The target is a bacterial SCP2 domain-containing protein: MRGRPSGAGALRRRPDGKNKKEAGMPTVKETFEAMAGRFRADKAAGTNATIQYDVSGDGGGTWHAVIKDGACTVSAGAATNPNLTLQIAGQDWLDMLSGKQSGQMLFMSGKLKIKGDMGLAMKLGSLFQM

The starting binder is a nanobody (VHH): QVKLEESGGGLVQAGRSLRLSCAASEHLSSFLAMGWFRQAPGKERESVAVIIISVGSTSYADSVKGRFTISRDNAKKTLYLQMNSLKPEDTAVYYCAAARDLWKPGISWGQGTQVTVSS

The two are predicted to dock like this:
Amino acid sequence: MRGRPSGAGALRRRPDGKNKKEAGMPTVKETFEAMAGRFRADKAAGTNATIQYDVSGDGGGTWHAVIKDGACTVSAGAATNPNLTLQIAGQDWLDMLSGKQSGQMLFMSGKLKIKGDMGLAMKLGSLFQM
Amino acid sequence: QVKLEESGGGLVQAGRSLRLSCAASEHLSSFLAMGWFRQAPGKERESVAVIIISVGSTSYADSVKGRFTISRDNAKKTLYLQMNSLKPEDTAVYYCAAARDLWKPGISWGQGTQVTVSS
Repeated sequence: MRGRPSGAGALRRRPDGKNKKEAGMPTVKETFEAMAGRFRADKAAGTNATIQYDVSGDGGGTWHAVIKDGACTVSAGAATNPNLTLQIAGQDWLDMLSGKQSGQMLFMSGKLKIKGDMGLAMKLGSLFQM
Repeated sequence: QVKLEESGGGLVQAGRSLRLSCAASEHLSSFLAMGWFRQAPGKERESVAVIIISVGSTSYADSVKGRFTISRDNAKKTLYLQMNSLKPEDTAVYYCAAARDLWKPGISWGQGTQVTVSS
């Protein structure tokens, strides 16, 4: 469908760095800008941690979330010593968040890499309503 | 909702062993990961051991490495924690936990089983 030359639906494969927004689909950057607002403080008792997200490919980048005292801030850039690092391509990230692809299947295929505190990784679905 | 039921806790002398079991109400393959967490009085609940169900890879807290082993029996829908060389510092309520996916509904928890290690 997206391979048609008619221009309906933005092409996904624009490697030149231009952000091409699909209809109804956020960019990678937009998902991180929204992440703190999806934080569930009521599920974060006892959690003080930093999570780094390394997102490869067009529209990618590095972001980190700091969870402390029931609050969450999300910033661009790498953290000094994150407790957990997730590594994933931008399209896989968007597919996972939208439900088009499961994190379990991405992990099994090597497309999602999880480094660090696996207990914290287990809590991600409780901590964020993405 | 999955039901997780822990057993195998109790009072044990330091240096001895215990094995905890967690019976799940459904096949373990429905989860990305399962694990054991613990909470001592006045402390935060902490991760002890986690297994990624599909591949069997494991992760342990530094304080238990070399002493504790997480495992599972898919046919019995049961997760285990073998706890060797127990120390008084291991005294806590131990909880079984399961996560279906990374960004899906949160952790399912058991009710917990008390482990008390006497010196």

The site is a largely hydrophobic, mostly helical surface that includes the target's Trp93, Leu97, Phe107, Met118 and Met122. Residues are numbered sequentially along each chain, without an antibody scheme. All structures here are modeled, and the effects on binding are estimates that no experiment has checked. Each variant is built from and compared with the parent, the best design so far.

What happens when the binder's Val50 goes to Asp, Lys104 to His and Ile107 to Met? Val50 in CDR2 rests on target Met118 and Met122. In CDR3, Lys104 grazes target Gly99 and Gly125, and Ile107 lies against target Met122 and Lys123.

The variant is predicted to weaken binding greatly, and no reliable pose emerges. A charge against two methionines is a plausible cause, though the three replacements cannot be separated.

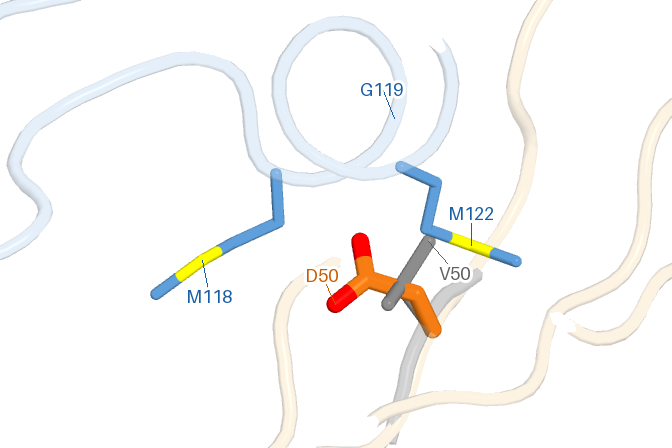
Val50 to Asp, overlaid on the parent's pose near target Met118 and Met122, with the old side chain gray, the new one orange and target residues blue. The close-ups each come from a single predicted structure, whose polar contacts are dashed; a bond that most other predictions lack is treated as absent in the text.

How does CDR3 respond to Ala98 to Val and Asp101 to His? Ala98 only brushes target Met122, while Asp101 hydrogen-bonds to the backbone of target Gly103 and Gln104.

The pair is expected to hurt, and the binder's placement becomes uncertain. Histidine may be a poor substitute for a carboxylate that accepts backbone hydrogen bonds.

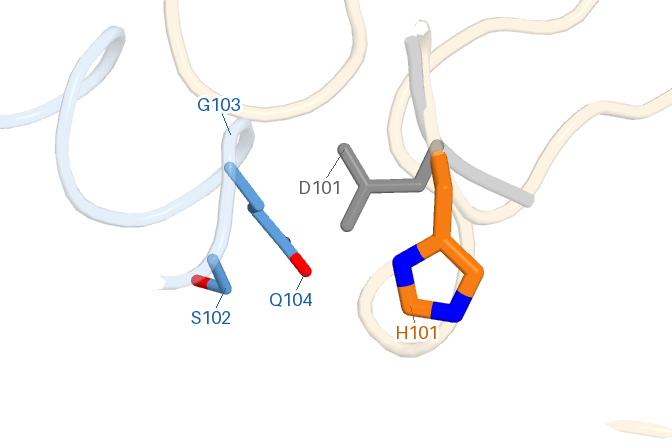
Asp101 to His beside target Ser102, Gly103 and Gln104.

What about Leu32 to Phe, Ile52 to Val and Asp101 to Arg? Leu32 in CDR1 touches target Gln104, Ile52 in CDR2 meets target Phe107 and Met118, and Asp101 holds the target backbone.

This combination is computed to be highly unfavorable, with no dependable pose. Arginine reverses the charge at 101 and valine offers less hydrophobic surface, either of which could contribute.

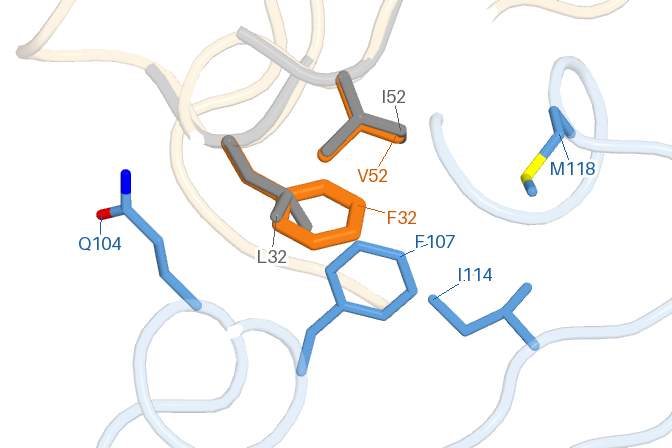
Leu32 to Phe and Ile52 to Val, overlaid on the parent's pose near target Gln104, Phe107 and Met118.

How does Asp101 to Glu fare alongside Gly35 to Asp and Val55 to Ala? Besides Asp101's backbone bonds, the old contacts are faint: Gly35 in CDR1 with target Met122, and Val55 in CDR2 with target Phe107.

The replacements are predicted to impair binding severely, and the complex cannot be modeled with confidence. Glutamate keeps the charge but may reach too far, and Asp35 may bring a charge too close to the methionine.

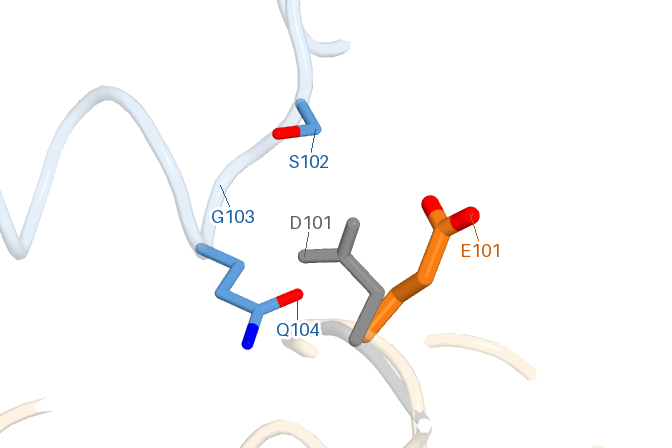
Asp101 to Glu, overlaid on the parent's pose beside target Gly103 and Gln104.

What follows from Trp103 to Tyr and Ile107 to Thr, both in CDR3? Trp103 sits among target Tyr53, Trp93, Met96, Leu97, Phe128 and Met130, while Ile107 covers target Met122 and Lys123.

This variant is predicted to strengthen binding greatly and becomes the parent. Tyr103 keeps most of that packing, adds target Leu124 and hydrogen-bonds to target Tyr53. Thr107 bonds to the backbone of target Met122. Nearby, the binder's Leu102 reaches target Leu86 and Leu112, and its Lys104 bonds to the backbone of target Leu97, although Ser59 and Ala99 lose their contacts. Both new hydroxyls find partners, which probably explains the gain, but their shares are unknown.

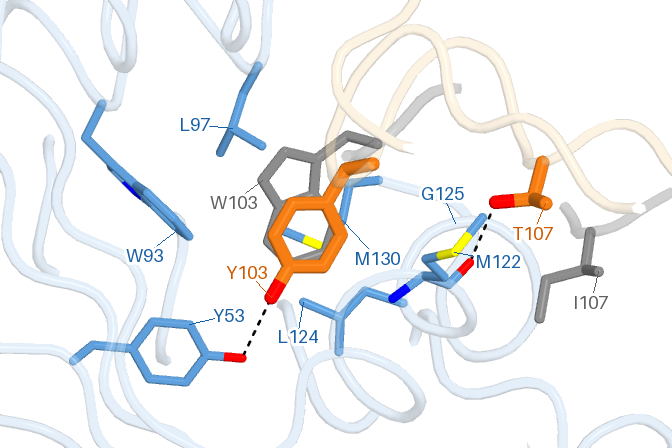
Trp103 to Tyr and Ile107 to Thr among target Tyr53, Trp93, Leu97 and Met122.

What do Gly106 to Thr and Thr107 to Tyr do? Gly106 in CDR3 skims target Gly125, and Thr107 bonds to the backbone of target Met122.

They are expected to hurt badly. Thr106 makes no lasting contact, and Tyr107 gives up the hydrogen bond for glancing contacts with target Met122, Lys123 and Ser126. Tyrosine's hydroxyl presumably sits too far out, and the loop may need glycine's flexibility.

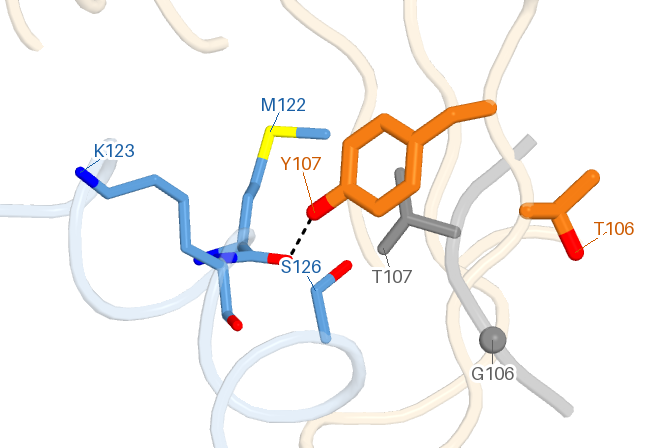
Gly106 to Thr and Thr107 to Tyr near target Met122, Lys123 and Ser126, with the parent overlaid on the variant's pose.

In CDR1, what comes of Phe31 to Leu and Ala33 to Met? Phe31 bonds through its backbone to target Gln104, and Ala33 touches target Met122.

The result is computed to be favorable, and both replacements carry forward. Leu31 keeps the backbone bond, while Met33 reaches target Ala121 as well as Met122. The longer, flexible side chain may fill hydrophobic space that alanine leaves open, though Leu31 could also contribute.

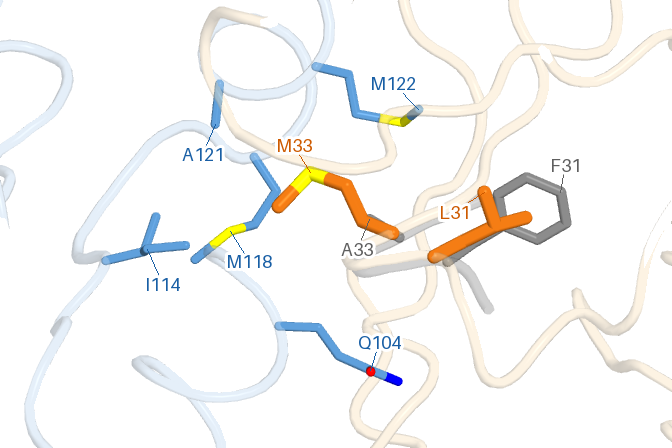
Phe31 to Leu and Ala33 to Met near target Gln104, Ala121 and Met122.

How does the binder take Leu32 to Ile with Gly106 to Ser? Leu32 now lies against target Gln104 and Phe107, and Gly106 is just within reach of target Gly125.

Binding is predicted to weaken sharply, with no trustworthy pose. The contacts offer no explanation, but this second setback involving Gly106 suggests that its backbone freedom matters.

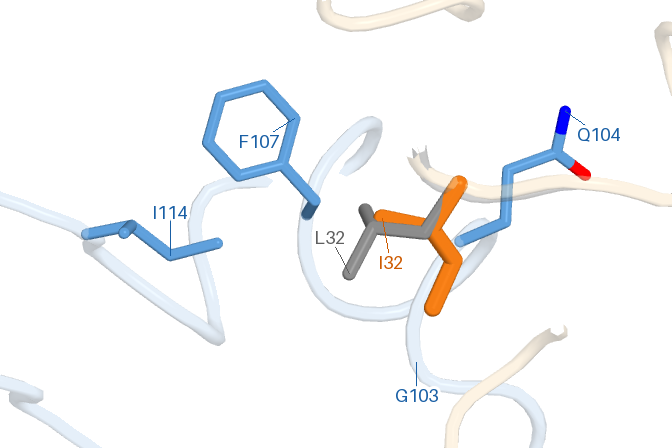
Leu32 to Ile, overlaid on the parent's pose near target Gln104 and Phe107.

What is the effect of Ser29 to Ile, Asp101 to Leu and Thr107 to Val? Ser29 in CDR1 bonds through its backbone to target Gln104. Asp101 touches target Ser102 and bonds to the backbone of target Gly103 and Gln104, while Thr107 bonds to that of target Met122.

The variant is computed to be very unfavorable. Ile29 keeps its bond, but Leu101 retains only the Ser102 contact, and Val107 makes a backbone bond to target Ser126 instead. Leucine and valine roughly match the old shapes, so the missing side-chain hydrogen bonds are the likely cost.

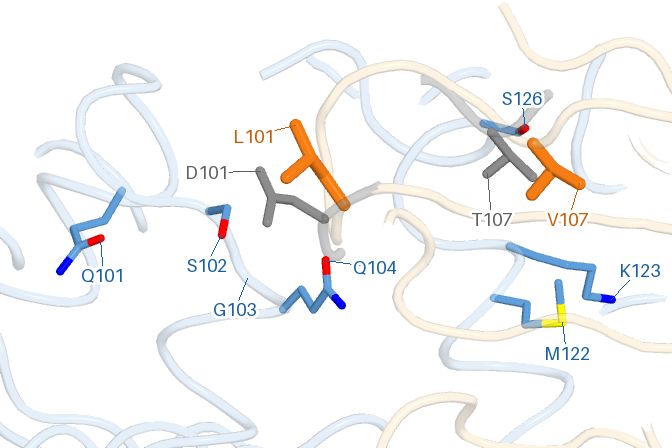
Asp101 to Leu and Thr107 to Val near target Gly103, Gln104 and Met122.

What if Ala99 goes to Lys and Tyr103 to Asp in CDR3? Ala99 scarcely meets target Met122, whereas Tyr103 bonds to target Tyr53 within the hydrophobic pocket.

These replacements are expected to hurt considerably, and the binder adopts another pose. Lys99 lies on target Phe107, while Asp103 merely grazes target Ile114 and Met118. A small charged residue probably cannot replace a ring in so oily a pocket.

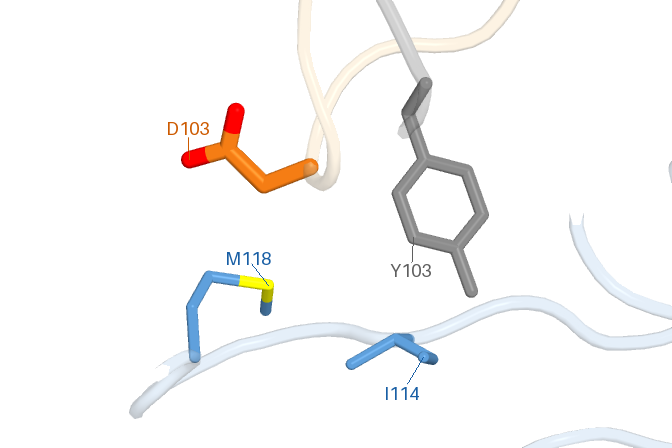
Tyr103 to Asp near target Ile114 and Met118, with the parent overlaid on the variant's pose.

Where do Gly35 to Arg, Asp101 to Leu and Leu102 to Phe lead? Gly35 brushes target Met122, and Asp101 has its backbone partners. Leu102 nestles among target Leu86, Met96, Leu112 and Leu124, with a backbone-to-backbone bond to target Gly125.

The set is predicted to impair binding greatly and yields no convincing pose. Since Leu101 allowed a pose earlier, the added bulk at 35 or 102 may be an extra burden.

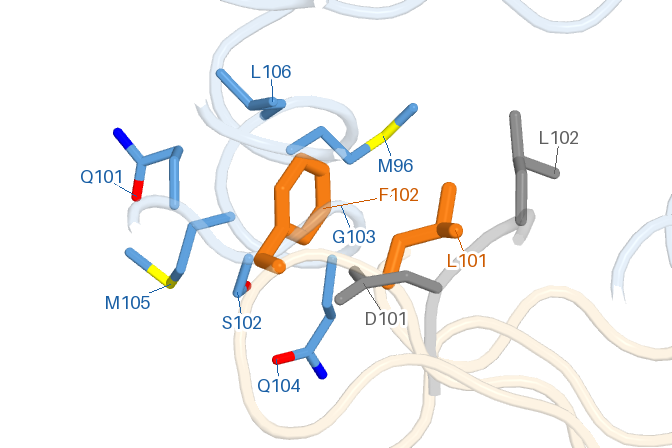
Asp101 to Leu and Leu102 to Phe, overlaid on the parent's pose near target Met96, Gly103 and Gln104.

What happens on restoring three starting residues, with Met33 to Ala, Tyr103 to Trp and Thr107 to Ile? Met33 covers target Ala121 and Met122, Tyr103 bonds to target Tyr53, and Thr107 bonds to the backbone of target Met122.

The reversal is computed to be unfavorable. Ala33 loses target Ala121, Trp103 occupies the pocket without the Tyr53 bond, and Ile107 rests on Met122 with a backbone bond to target Ser126. The binder's Lys104 also releases target Leu97. This supports the three earlier replacements as a group.

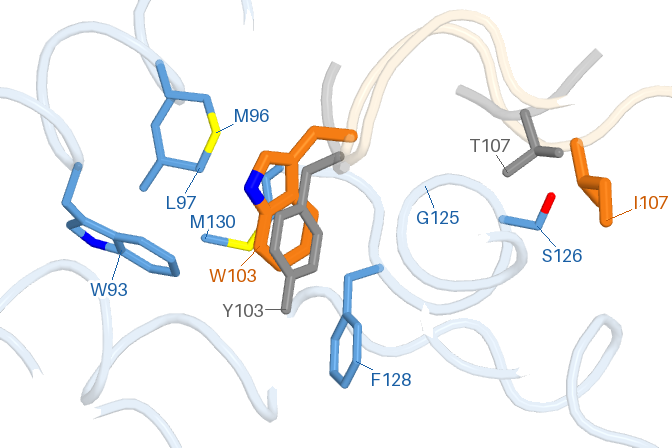
Tyr103 to Trp and Thr107 to Ile near target Trp93, Leu97, Ser126 and Phe128.

How do Leu102 to Met, Tyr103 to Leu and Thr107 to Tyr compare? Leu102 and Tyr103 fill neighboring hydrophobic spaces, and Tyr103 and Thr107 bond to target Tyr53 and Met122, respectively.

A large weakening of binding is predicted. Met102 stays well packed and keeps its backbone bond, but Leu103 loses target Tyr53, Phe128 and Met130. Tyr107 lies on target Met122, Lys123 and Ser126 without a hydrogen bond. Hydrophobic contact alone seems insufficient at 103 and 107.

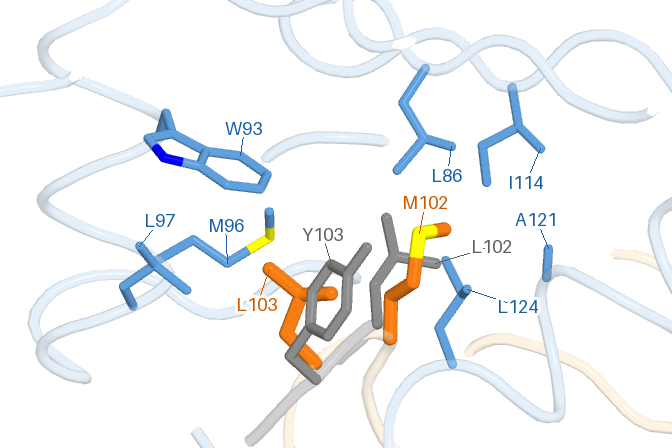
Leu102 to Met and Tyr103 to Leu among target Leu86, Trp93, Leu97 and Leu124.

What results from Leu32 to Ile, Met34 to Tyr and Val50 to Ala? Leu32 contacts target Gln104 and Phe107, Met34 in CDR1 hardly reaches target Met122, and Val50 spans target Met118 and Met122.

The variant is expected to hurt substantially. Ile32 keeps only Gln104, Ala50 keeps only Met118, and Tyr34 remains marginal. Despite new contacts from the binder's Met33 and Ser59, its Leu102 loses target Leu86 and the Gly125 bond. Alanine may leave a gap, or tyrosine may disturb the nanobody's core.

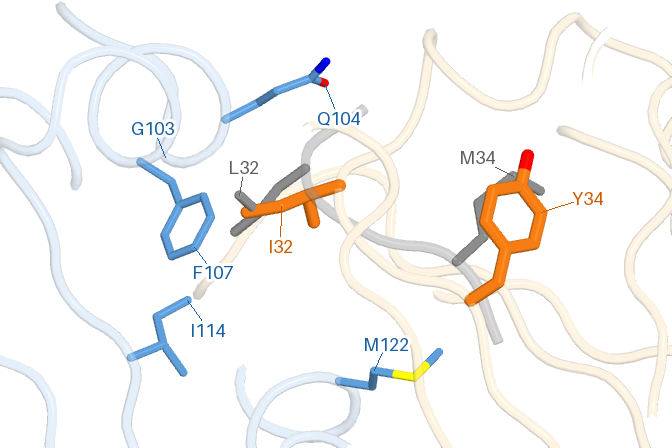
Leu32 to Ile and Met34 to Tyr near target Gln104, Phe107 and Met122.

What do Ser29 to Asp and Leu102 to Tyr bring? Ser29 has its backbone bond to target Gln104, and Leu102 sits among aliphatic target side chains while bonding to target Gly125.

The pair is computed to be strongly unfavorable, and the pose changes. Asp29 has no stable contact, and Tyr102 only skims target Met118. Taken with the Phe102 variant, this suggests that an aromatic ring fits poorly here.

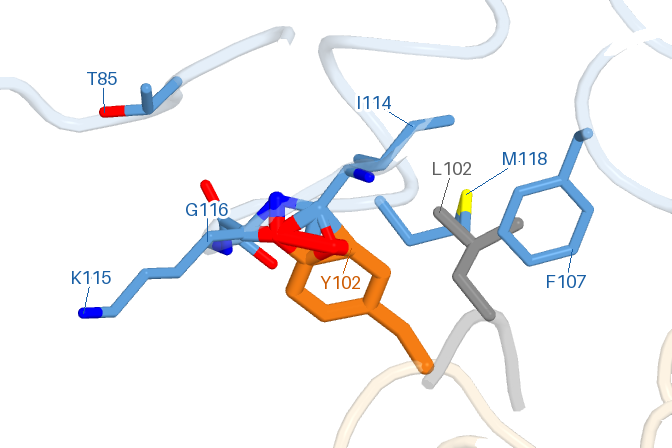
Leu102 to Tyr near target Phe107, Ile114 and Met118, with the parent overlaid on the variant's pose.

How does Leu32 to Ile fare with Val55 to Thr and Gly56 to Asp? Leu32 touches target Gln104 and Phe107. In CDR2, Val55 now rests on target Phe107, while Gly56 has no regular partner.

This variant is predicted to improve binding and becomes the parent. Ile32 adds target Gly103, while Thr55 and Asp56 make no persistent contact. The binder's Met33 gains target Met118, and its Arg100 forms a backbone-to-backbone bond with target Gln104. Leu102 trades target Met96 and Leu112 for Ile114, and Lys104 leaves target Met130. The loops may simply seat better. Ile32 also appears in two poorer variants, so its effect probably depends on the accompanying replacements.

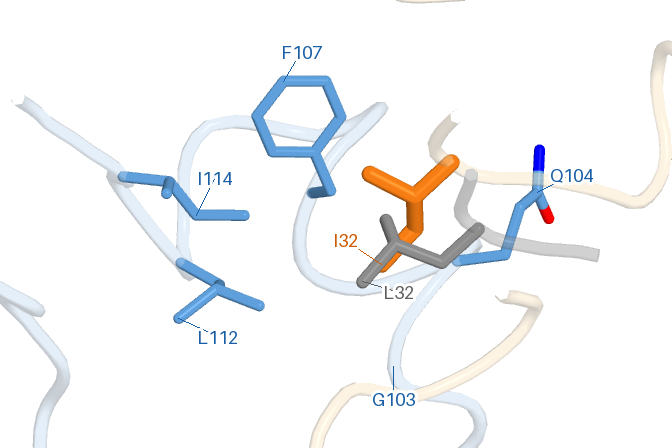
Leu32 to Ile beside target Gly103, Gln104 and Phe107.

What about Ala97 to Ile with Asp101 to Thr? Ala97, at the base of CDR3, has a faint contact with target Met122, and Asp101 bonds to the backbone of target Gly103.

Binding is predicted to be severely impaired, and no pose is well supported. Threonine may be unable to reproduce the carboxylate's bond, and isoleucine could crowd the loop's base.

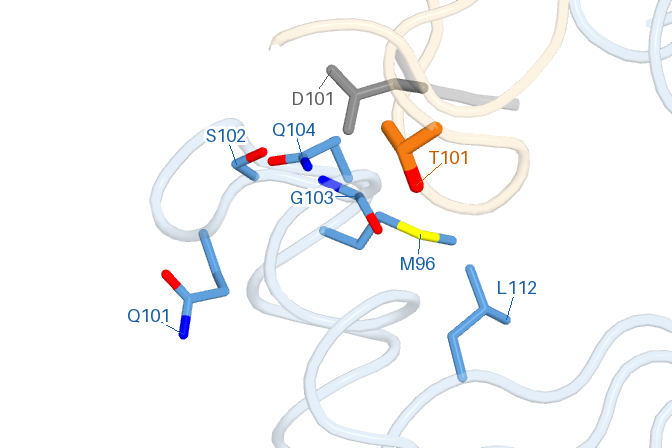
Asp101 to Thr, overlaid on the parent's pose near target Ser102, Gly103 and Gln104.

What comes of Ser29 to Arg, Ile32 to Ser and Ser54 to Leu? Ser29 bonds to target Gln104, Ile32 covers target Gly103, Gln104 and Phe107, and Ser54 in CDR2 touches target Met108.

The combination is expected to hurt greatly. Arg29 loses the bond and Ser32 keeps only Gln104, although Leu54 reaches both Gln104 and Met108. Other contacts shift, with the binder's Met33 leaving target Met118. The new packing apparently cannot offset the losses in CDR1.

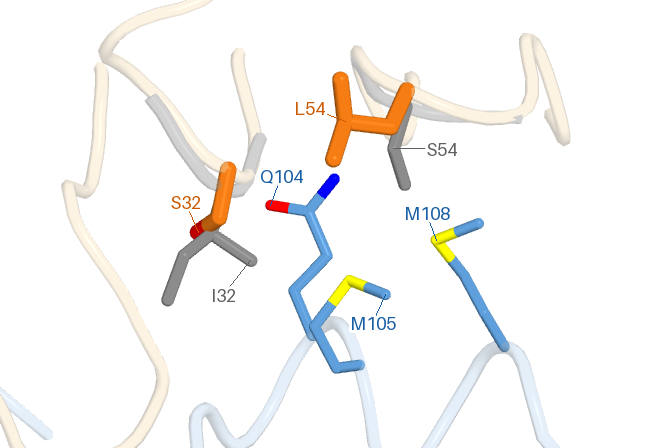
Ile32 to Ser and Ser54 to Leu near target Gln104 and Met108, with the parent overlaid on the variant's pose.

The best design overall carries Phe31 to Leu, Leu32 to Ile, Ala33 to Met, Val55 to Thr, Gly56 to Asp, Trp103 to Tyr and Ile107 to Thr. It has a confidently modeled interface and is predicted to bind far more strongly than the starting nanobody.

Its sequence is: QVKLEESGGGLVQAGRSLRLSCAASEHLSSLIMMGWFRQAPGKERESVAVIIISTDSTSYADSVKGRFTISRDNAKKTLYLQMNSLKPEDTAVYYCAAARDLYKPGTSWGQGTQVTVSS

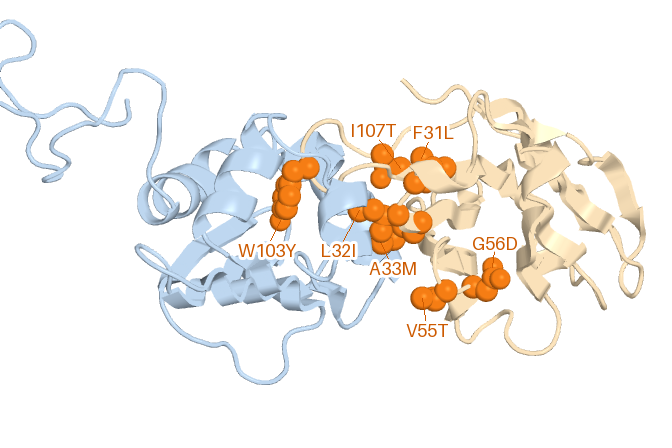
The whole final complex, with the target pale blue, the binder pale orange and side chains that differ from the start as orange spheres.

What, then, does this target want? Every variant combines replacements, so preferences at single positions are inferences, but the predictions favor hydrophobic packing secured by well-placed hydrogen bonds. In the binder's CDR3, that means tyrosine at 103 to fill the pocket and bond to target Tyr53, and leucine at 102 against target Leu86, Ile114 and Leu124. Aspartate at 101 and threonine at 107 hold the target backbone at Gly103 and Met122.

Around this loop, the predictions favor nonpolar binder side chains: Met33, Val50 and framework Phe37 over target Met122, and Ile32 and Ile52 against target Phe107. They disfavor variants that put a charge at binder position 35, 50 or 103, a ring at 102 or 107, or a smaller residue at 32 or 50, as well as those that replace Asp101 or Gly106.